The target was FliS, a bacterial flagellar secretion chaperone. Its binding site combined a helical face, where hydrophobic residues lay among charged ones, with a strand near the N-terminus.

Target sequence: MNSAMEYRRVEINTSDKVRIVSLLYDGAISFMRMALQGIEDGDIVSKGLYIGKATSIVGELSSSLDMETGGEISPNLKRLYDFILDRLFHANMRNDRDAMDVAIKVLDVLRDAWKDIEKNQHCRPAVEGRPLGMGVRV

Starting nanobody: QVQLQESGGGLVQAGGSLRLSCAASGYTFSDYIFGWYRQAPGKEREFVAAINWVGNTNYADSVKGRFTISRDNAKNTVYLQMNSLKPEDTAVYYCAAYRSILLSSAYWGQGTQVTVSS

In silico complex, binder last:
């Protein structure tokens, strides 16, 4: 390993992680909308590309859940992410606009909840090791 | 791995403008979310701005309306346009890169000094 590069890896604090997660939600919703446009236009290549990108983001969010320290929030959030992934799969396989619309609506609700957590972090001191809202480990 | 090099820092009078650049090399630039952080002497590093793959942005309240983050995937470069600079903006500014998979840590540059004189 290059030691100079290893010294440049620095853990980000809890409030900054919340802001990055918020950008993940924004990106996933944007990709889902681009895929929906692909379905509407009959553009199979564009649809597949953007559903793939959205699926990757939601999968990363799901895999980052701390099931041991997240209490009841982590299992519930895992179920919501699994639901979104299922809707994305059906939207891709069947060009199902309704499945995509539902996936977008559910993720949009989660994004709003996450933005509320972000605002609360502004009003409280950041504490390293504190679980993020919605069961995401910090 | 990604390597980041900031440039464009310097001395500027209050009310002035400055544009920071962050050149990225090593990995596919388009796979990363990028951010700018700053650290003043004796203070903790603080978030300034971040930008995702599709151009969505997030700003610290202290810089909203004055700073603009942008990215140019063709040039593998992230920018921070800083307008209406204040003495409290004086800090070392760091570029950071986040993989979509790795949310727990970031790669950082060496930093560039910005000094705003009154």
């Amino acid at each position: 390993m290059n030691s100079a590069m290893e010294y440049r890896r620095v853990e980000i604090n809890t409030s900054d992680k919340v802001r990055i997660v918020s950008l993940l939600y924004d990106g996933a919703i944007s990709f889902m909308r681009m895929a929906l446009q692909g379905i509407e236009d009959g553009d199979i290549v564009s649809k597949g590309l953007y559903i793939g990108k959205a699926t990757s983001i939601v999968g990363e969010l799901s895999s980052s859940l701390d099931m041991e320290t997240g209490g009841e929030i982590s299992p519930n959030l895992k179920r919501l992410y699994d639901f979104i992934l299922d809707r994305l799969f059906h939207a891709n396989m069947r060009n199902d606009r309704d499945a995509m619309d539902v996936a977008i609506k559910v993720l949009d609700v989660l994004r709003d909840a996450w933005k509320d957590i972000e605002k609360n972090q502004h009003c409280r001191p950041a504490v390293e090791g504190r679980p993020l809202g919605m069961g995401v480990r910090v | 791995q990604v390597q980041l090099q900031e440039s464009g820092g310097g001395l500027v009078q209050a009310g002035g403008s400055l544009r920071l650049s962050c050149a990225a090399s090593g990995y596919t630039f388009s796979d990363y979310i990028f951010g700018w952080y700053r650290q003043a002497p004796g203070k903790e590093r603080e978030f300034v701005a971040a930008i995702n793959w599709v151009g969505n942005t997030n700003y610290a309240d202290s810089v909203k309306g004055r700073f603009t983050i942008s990215r140019d995937n063709a040039k593998n470069t992230v920018y921070l346009q800083m307008n209406s600079l204040k003495p409290e903006d004086t800090a070392v500014y760091y570029c950071a890169a986040y993989r979509s998979i790795l949310l727990s840590s970031a790669y950082w540059g060496q930093g560039t000094q910005v000094t705003v004189s009154s």

All structures and binding outcomes here came from computational prediction, not measurement. Residues are numbered sequentially along each chain, without an antibody scheme.

At the start, the binder's CDR loops covered the helical face around target Ile20, Leu23, Leu24 and Phe31. Binder Ala106 and Trp108 paired backbone to backbone with the target strand at Val10 and Arg8. This nanobody was the first working design, the reference from which a candidate was made and against which it was judged.

## Candidate 1: I101V

In CDR3, I101V shortened an isoleucine that lay against target Glu60 and hydrogen-bonded to it through the backbone. The predicted effect was neutral, so the working design stayed. Val101 touched target Leu24 instead, and binder Leu103 reached target Val138, perhaps an even trade.

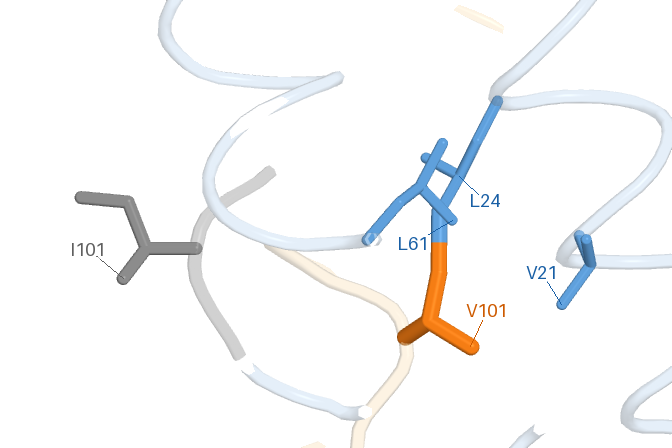
I101V near target Val21, Leu24 and Leu61, with the old binder overlaid on the new pose, the old side chain gray, the new one orange and target residues blue. The close-ups each come from a single predicted structure, whose polar contacts are dashed; the text follows the consensus of the predictions, so the two can differ.

## Candidate 2: A50S, N56I, A106Y

In CDR2, Ala50 had grazed target Ile20 and Leu23, and Asn56 had rested on target Asp26. In CDR3, Ala106 had paired with target Val10. Together, A50S, N56I and A106Y were expected to reduce affinity sharply and were dropped. No reliable pose emerged. A bulky tyrosine may have disrupted the strand pairing, but its effect was not isolated.

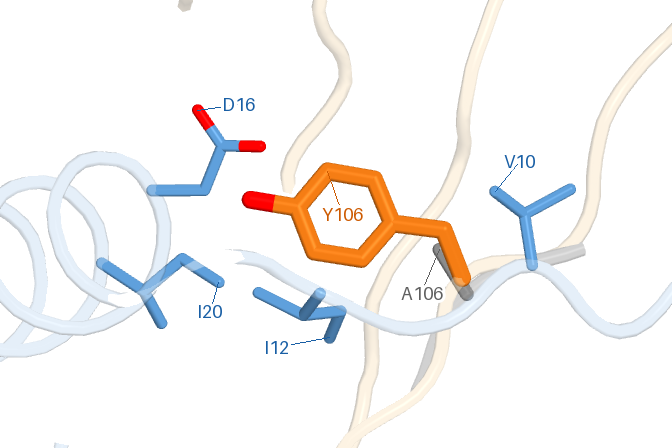
A106Y beside target Val10, Ile12, Asp16 and Ile20.

## Candidate 3: W53M, N56L, I101E

W53M replaced a CDR2 tryptophan that covered target Leu24, Gly27, Phe31 and Ile57, while N56L and I101E changed the residues touching target Asp26 and Glu60. The trio was expected to enhance affinity and entered the working design.

Met53 kept all those contacts except Leu24, Leu56 stayed on Asp26, and Glu101 only brushed the target. Binder Arg99 gained a salt bridge, and Ser100 a hydrogen bond, to target Glu60. Better partners for that carboxylate may explain the gain, though no single mutation could be credited.

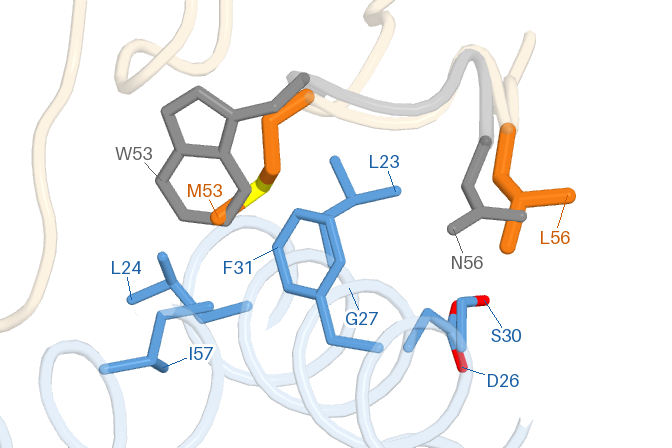
W53M and N56L among target Leu24, Asp26, Gly27, Phe31 and Ile57.

## Candidate 4: N52A, N58Q

N52A and N58Q altered two CDR2 asparagines. Asn52 had touched target Leu23 and hydrogen-bonded to its backbone, and Asn58 had leaned on target Arg19. The predicted effect was strongly negative, and both asparagines stayed.

Ala52 still touched Leu23 but made no hydrogen bond, Gln58 met Arg19 and Leu23, and binder Ile33 left target Ile20. The lost bond may have anchored the loop, although the longer glutamine could also have contributed.

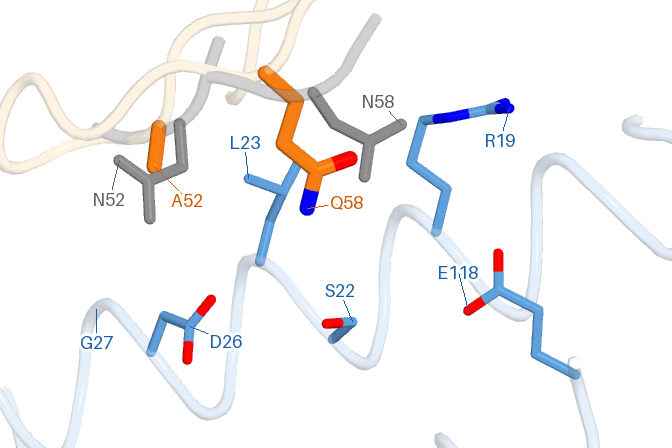
N58Q and N52A with target Arg19, Leu23, Asp26 and Glu118.

## Candidate 5: L56H

L56H put a polar ring where the CDR2 leucine had met target Asp26. Predicted affinity hardly moved, and leucine was retained. His56 only skimmed target Leu23, Asp26 and Ser30, suggesting that close packing here mattered little.

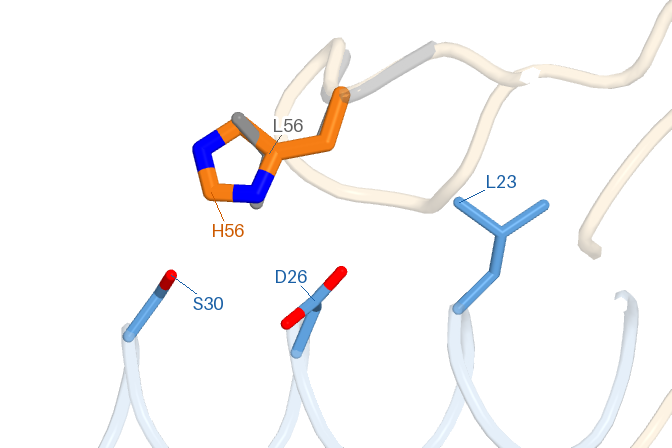
L56H near target Leu23, Asp26 and Ser30.

## Candidate 6: A106G

A106G removed the methyl group from the CDR3 residue paired with target Val10. It was expected neither to help nor to hurt, and was not kept. Gly106 sat loosely along the strand, and binder Ser105 lost its packing against target Arg9. The contacts did not explain why this cost so little.

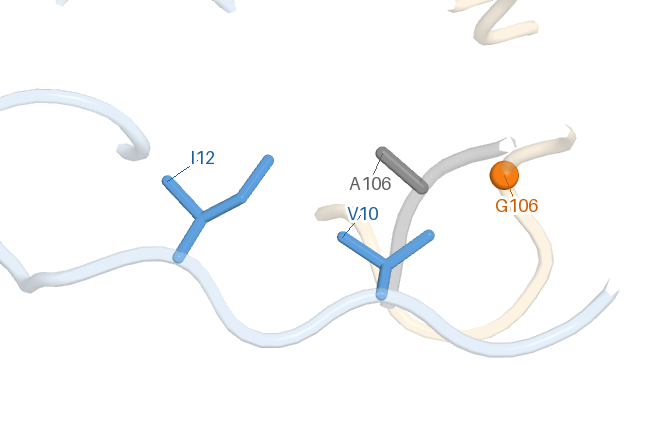
A106G beside target Val10 and Ile12.

## Candidate 7: Y98V, S100E

Within CDR3, Y98V shrank a tyrosine lying on target Ile12 and Ile20, and S100E lengthened the serine bonded to target Glu60. The predicted effect was positive, making this the working design.

Val98 held on to Ile20. Glu100 stretched across target Leu24, Ile57 and Glu60 and hydrogen-bonded to target Ser56. Binder Met53 gained contact with Leu24, while binder Arg99 lost its salt bridge and Ile33 its contact with Ile20. Glutamate's reach and polar tip plausibly outweighed these losses and the nearby negative charge, though Val98 may have shared in the gain.

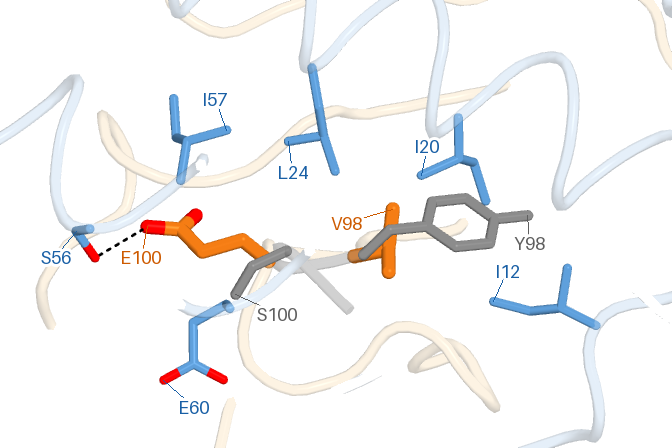
S100E and Y98V with target Ile12, Ile20, Leu24, Ser56, Ile57 and Glu60.

## Candidate 8: M53W, A106K

M53W restored tryptophan where methionine touched target Leu24 and Phe31. A106K replaced the alanine that paired with target Val10 and nestled against Ile12. The pair was expected to hurt badly and was discarded. The binder could not be placed with confidence. Since the starting design had accommodated Trp53, suspicion fell on another large residue at 106, again without proof.

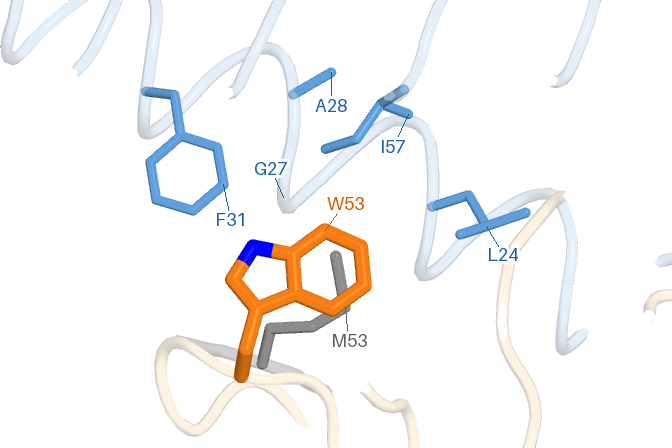
M53W among target Leu24, Gly27, Phe31 and Ile57.

## Candidate 9: L56S, E100V, L103I

L56S changed the residue on target Asp26, E100V the one bonded to target Ser56, and L103I a CDR3 leucine with only glancing contacts. This set was expected to reduce affinity and was left behind.

Binder Ser56 still met Asp26, and Ile103 settled against target Ile20, Leu24, Glu60 and Ser64. Val100, however, touched only Leu24, and binder Asp31 lost a salt bridge to target Lys53. The added packing apparently could not offset the losses.

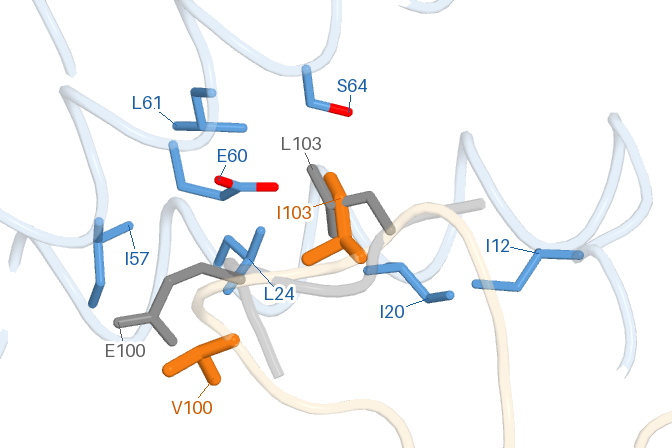
L103I and E100V near target Ile20, Leu24, Glu60 and Ser64.

## Candidate 10: E100V

Here E100V came alone, replacing the glutamate that spanned target Leu24, Ile57 and Glu60 and bonded to target Ser56. Its predicted effect was large and negative, so Glu100 remained.

Valine kept those packing partners but could not form the hydrogen bond. Farther away, binder Gln3 and Tyr107 left target Tyr7, and binder Asn58 traded target Arg19 for Glu118. This suggested that the polar tip helped seat the whole binder.

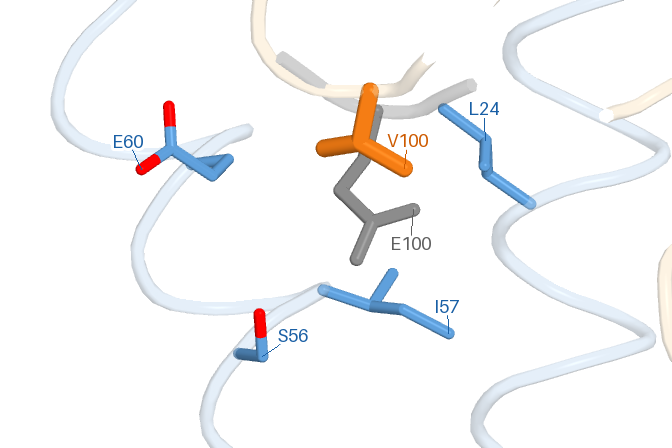
E100V with target Leu24, Ser56, Ile57 and Glu60.

## Candidate 11: R99P, E100V

R99P changed a CDR3 arginine that now had no lasting target contact, while E100V removed the partner of target Ser56. The combination was expected to hurt and was not adopted. Pro99 made no stable contact either, and Val100 met target Ile57 and Glu60 without the hydrogen bond, the likely cost. Why the penalty was milder than for E100V alone was unclear.

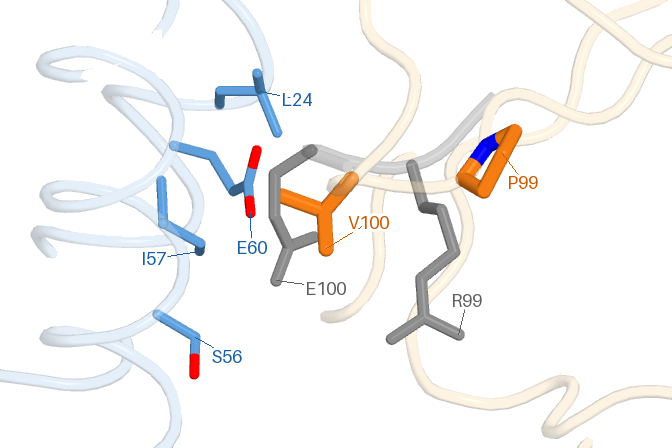
E100V and R99P near target Leu24, Ser56, Ile57 and Glu60.

## Candidate 12: E100M, S105D

E100M and S105D replaced CDR3 residues hydrogen-bonded to target Ser56 and Arg9, respectively. They were expected to reduce affinity greatly, and neither was kept. Asp105 formed a salt bridge with Arg9, while Met100 lay on target Leu24 and Ile57 with no bond to Ser56. Length without a polar tip seemed insufficient at 100, although Asp105 may have carried its own cost.

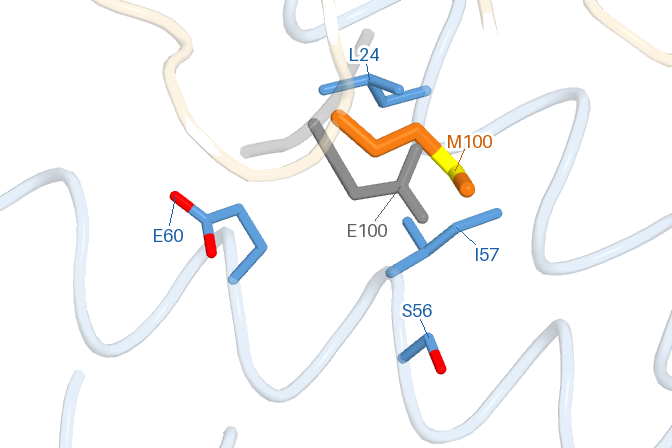
E100M beside target Leu24, Ser56, Ile57 and Glu60.

## Candidate 13: Y32M, R99P, E100V

Y32M in CDR1 and R99P changed residues with no persistent target contact, and E100V replaced the glutamate bonded to target Ser56. A strongly negative predicted effect left the working design unchanged. Met32 and Pro99 did not engage the target, Val100 touched only target Leu24, and binder Trp108 lost its backbone bond to target Arg8. Loosening at both helix and strand may explain the drop.

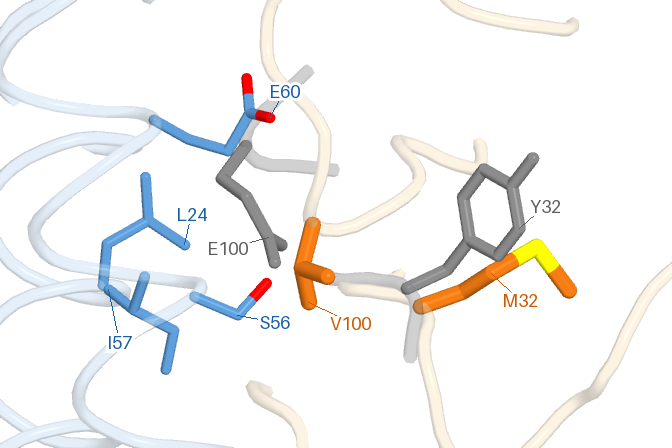
E100V and Y32M with target Leu24, Ser56, Ile57 and Glu60.

## Candidate 14: L102G

L102G removed a CDR3 side chain that had rested against target Arg9. This mutation was expected to help and joined the working design. The Gly102 backbone now hydrogen-bonded to Arg9, as did binder Tyr107. Glycine's flexibility probably let the loop offer the arginine polar partners, which suit its charged end better than leucine does.

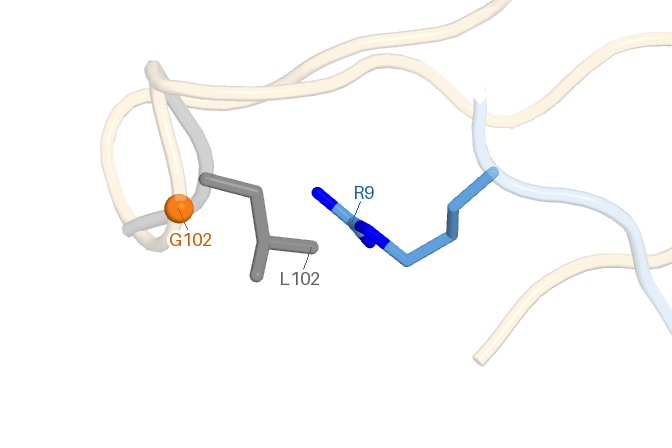
L102G next to target Arg9.

## Candidate 15: G102R

G102R placed a long, positive side chain on the glycine bonded to target Arg9. It was expected to hurt severely, so glycine stayed. The backbone bond vanished and Arg102 sat close to Arg9, suggesting charge repulsion. Binder Glu100 also lost its hydrogen bond to target Ser56.

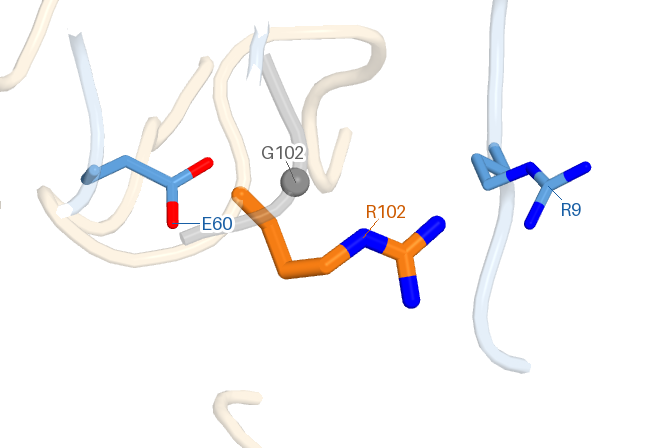
G102R with target Arg9 and Glu60.

## The final design and its lessons

Candidate 14 was the best overall, carrying W53M, N56L, Y98V, S100E, I101E and L102G. Together these were expected to enhance affinity greatly over the start, and the interface was modelled with confidence.

Final sequence: QVQLQESGGGLVQAGGSLRLSCAASGYTFSDYIFGWYRQAPGKEREFVAAINMVGLTNYADSVKGRFTISRDNAKNTVYLQMNSLKPEDTAVYYCAAVREEGLSSAYWGQGTQVTVSS

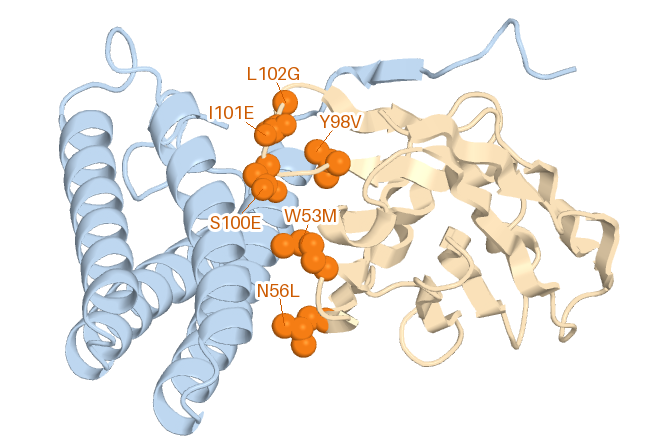
The final complex, with the target pale blue, the binder pale orange and side chains that differ from the start as orange spheres.

The predictions favored a binder that held both the helical face and the strand. On the helices, the clearest preference was for glutamate at binder position 100, long enough to cross target Leu24 and Ile57 and polar enough to bond to target Ser56. Hydrophobic binder residues Ile33, Met53 and Val98 covered the nonpolar patch, while Asn52 bonded to the target backbone. Along the strand, the predictions favored glycine at binder position 102, hydrogen-bond partners for target Arg9, and backbone pairing through a small residue at 106 and through Trp108.

Binder positions 56 and 101 appeared more tolerant. The predictions argued against a nonpolar residue at 100 and a positive charge at 102 and, less certainly because those mutations came in groups, against bulk at 106 or losing the hydrogen bond at 52.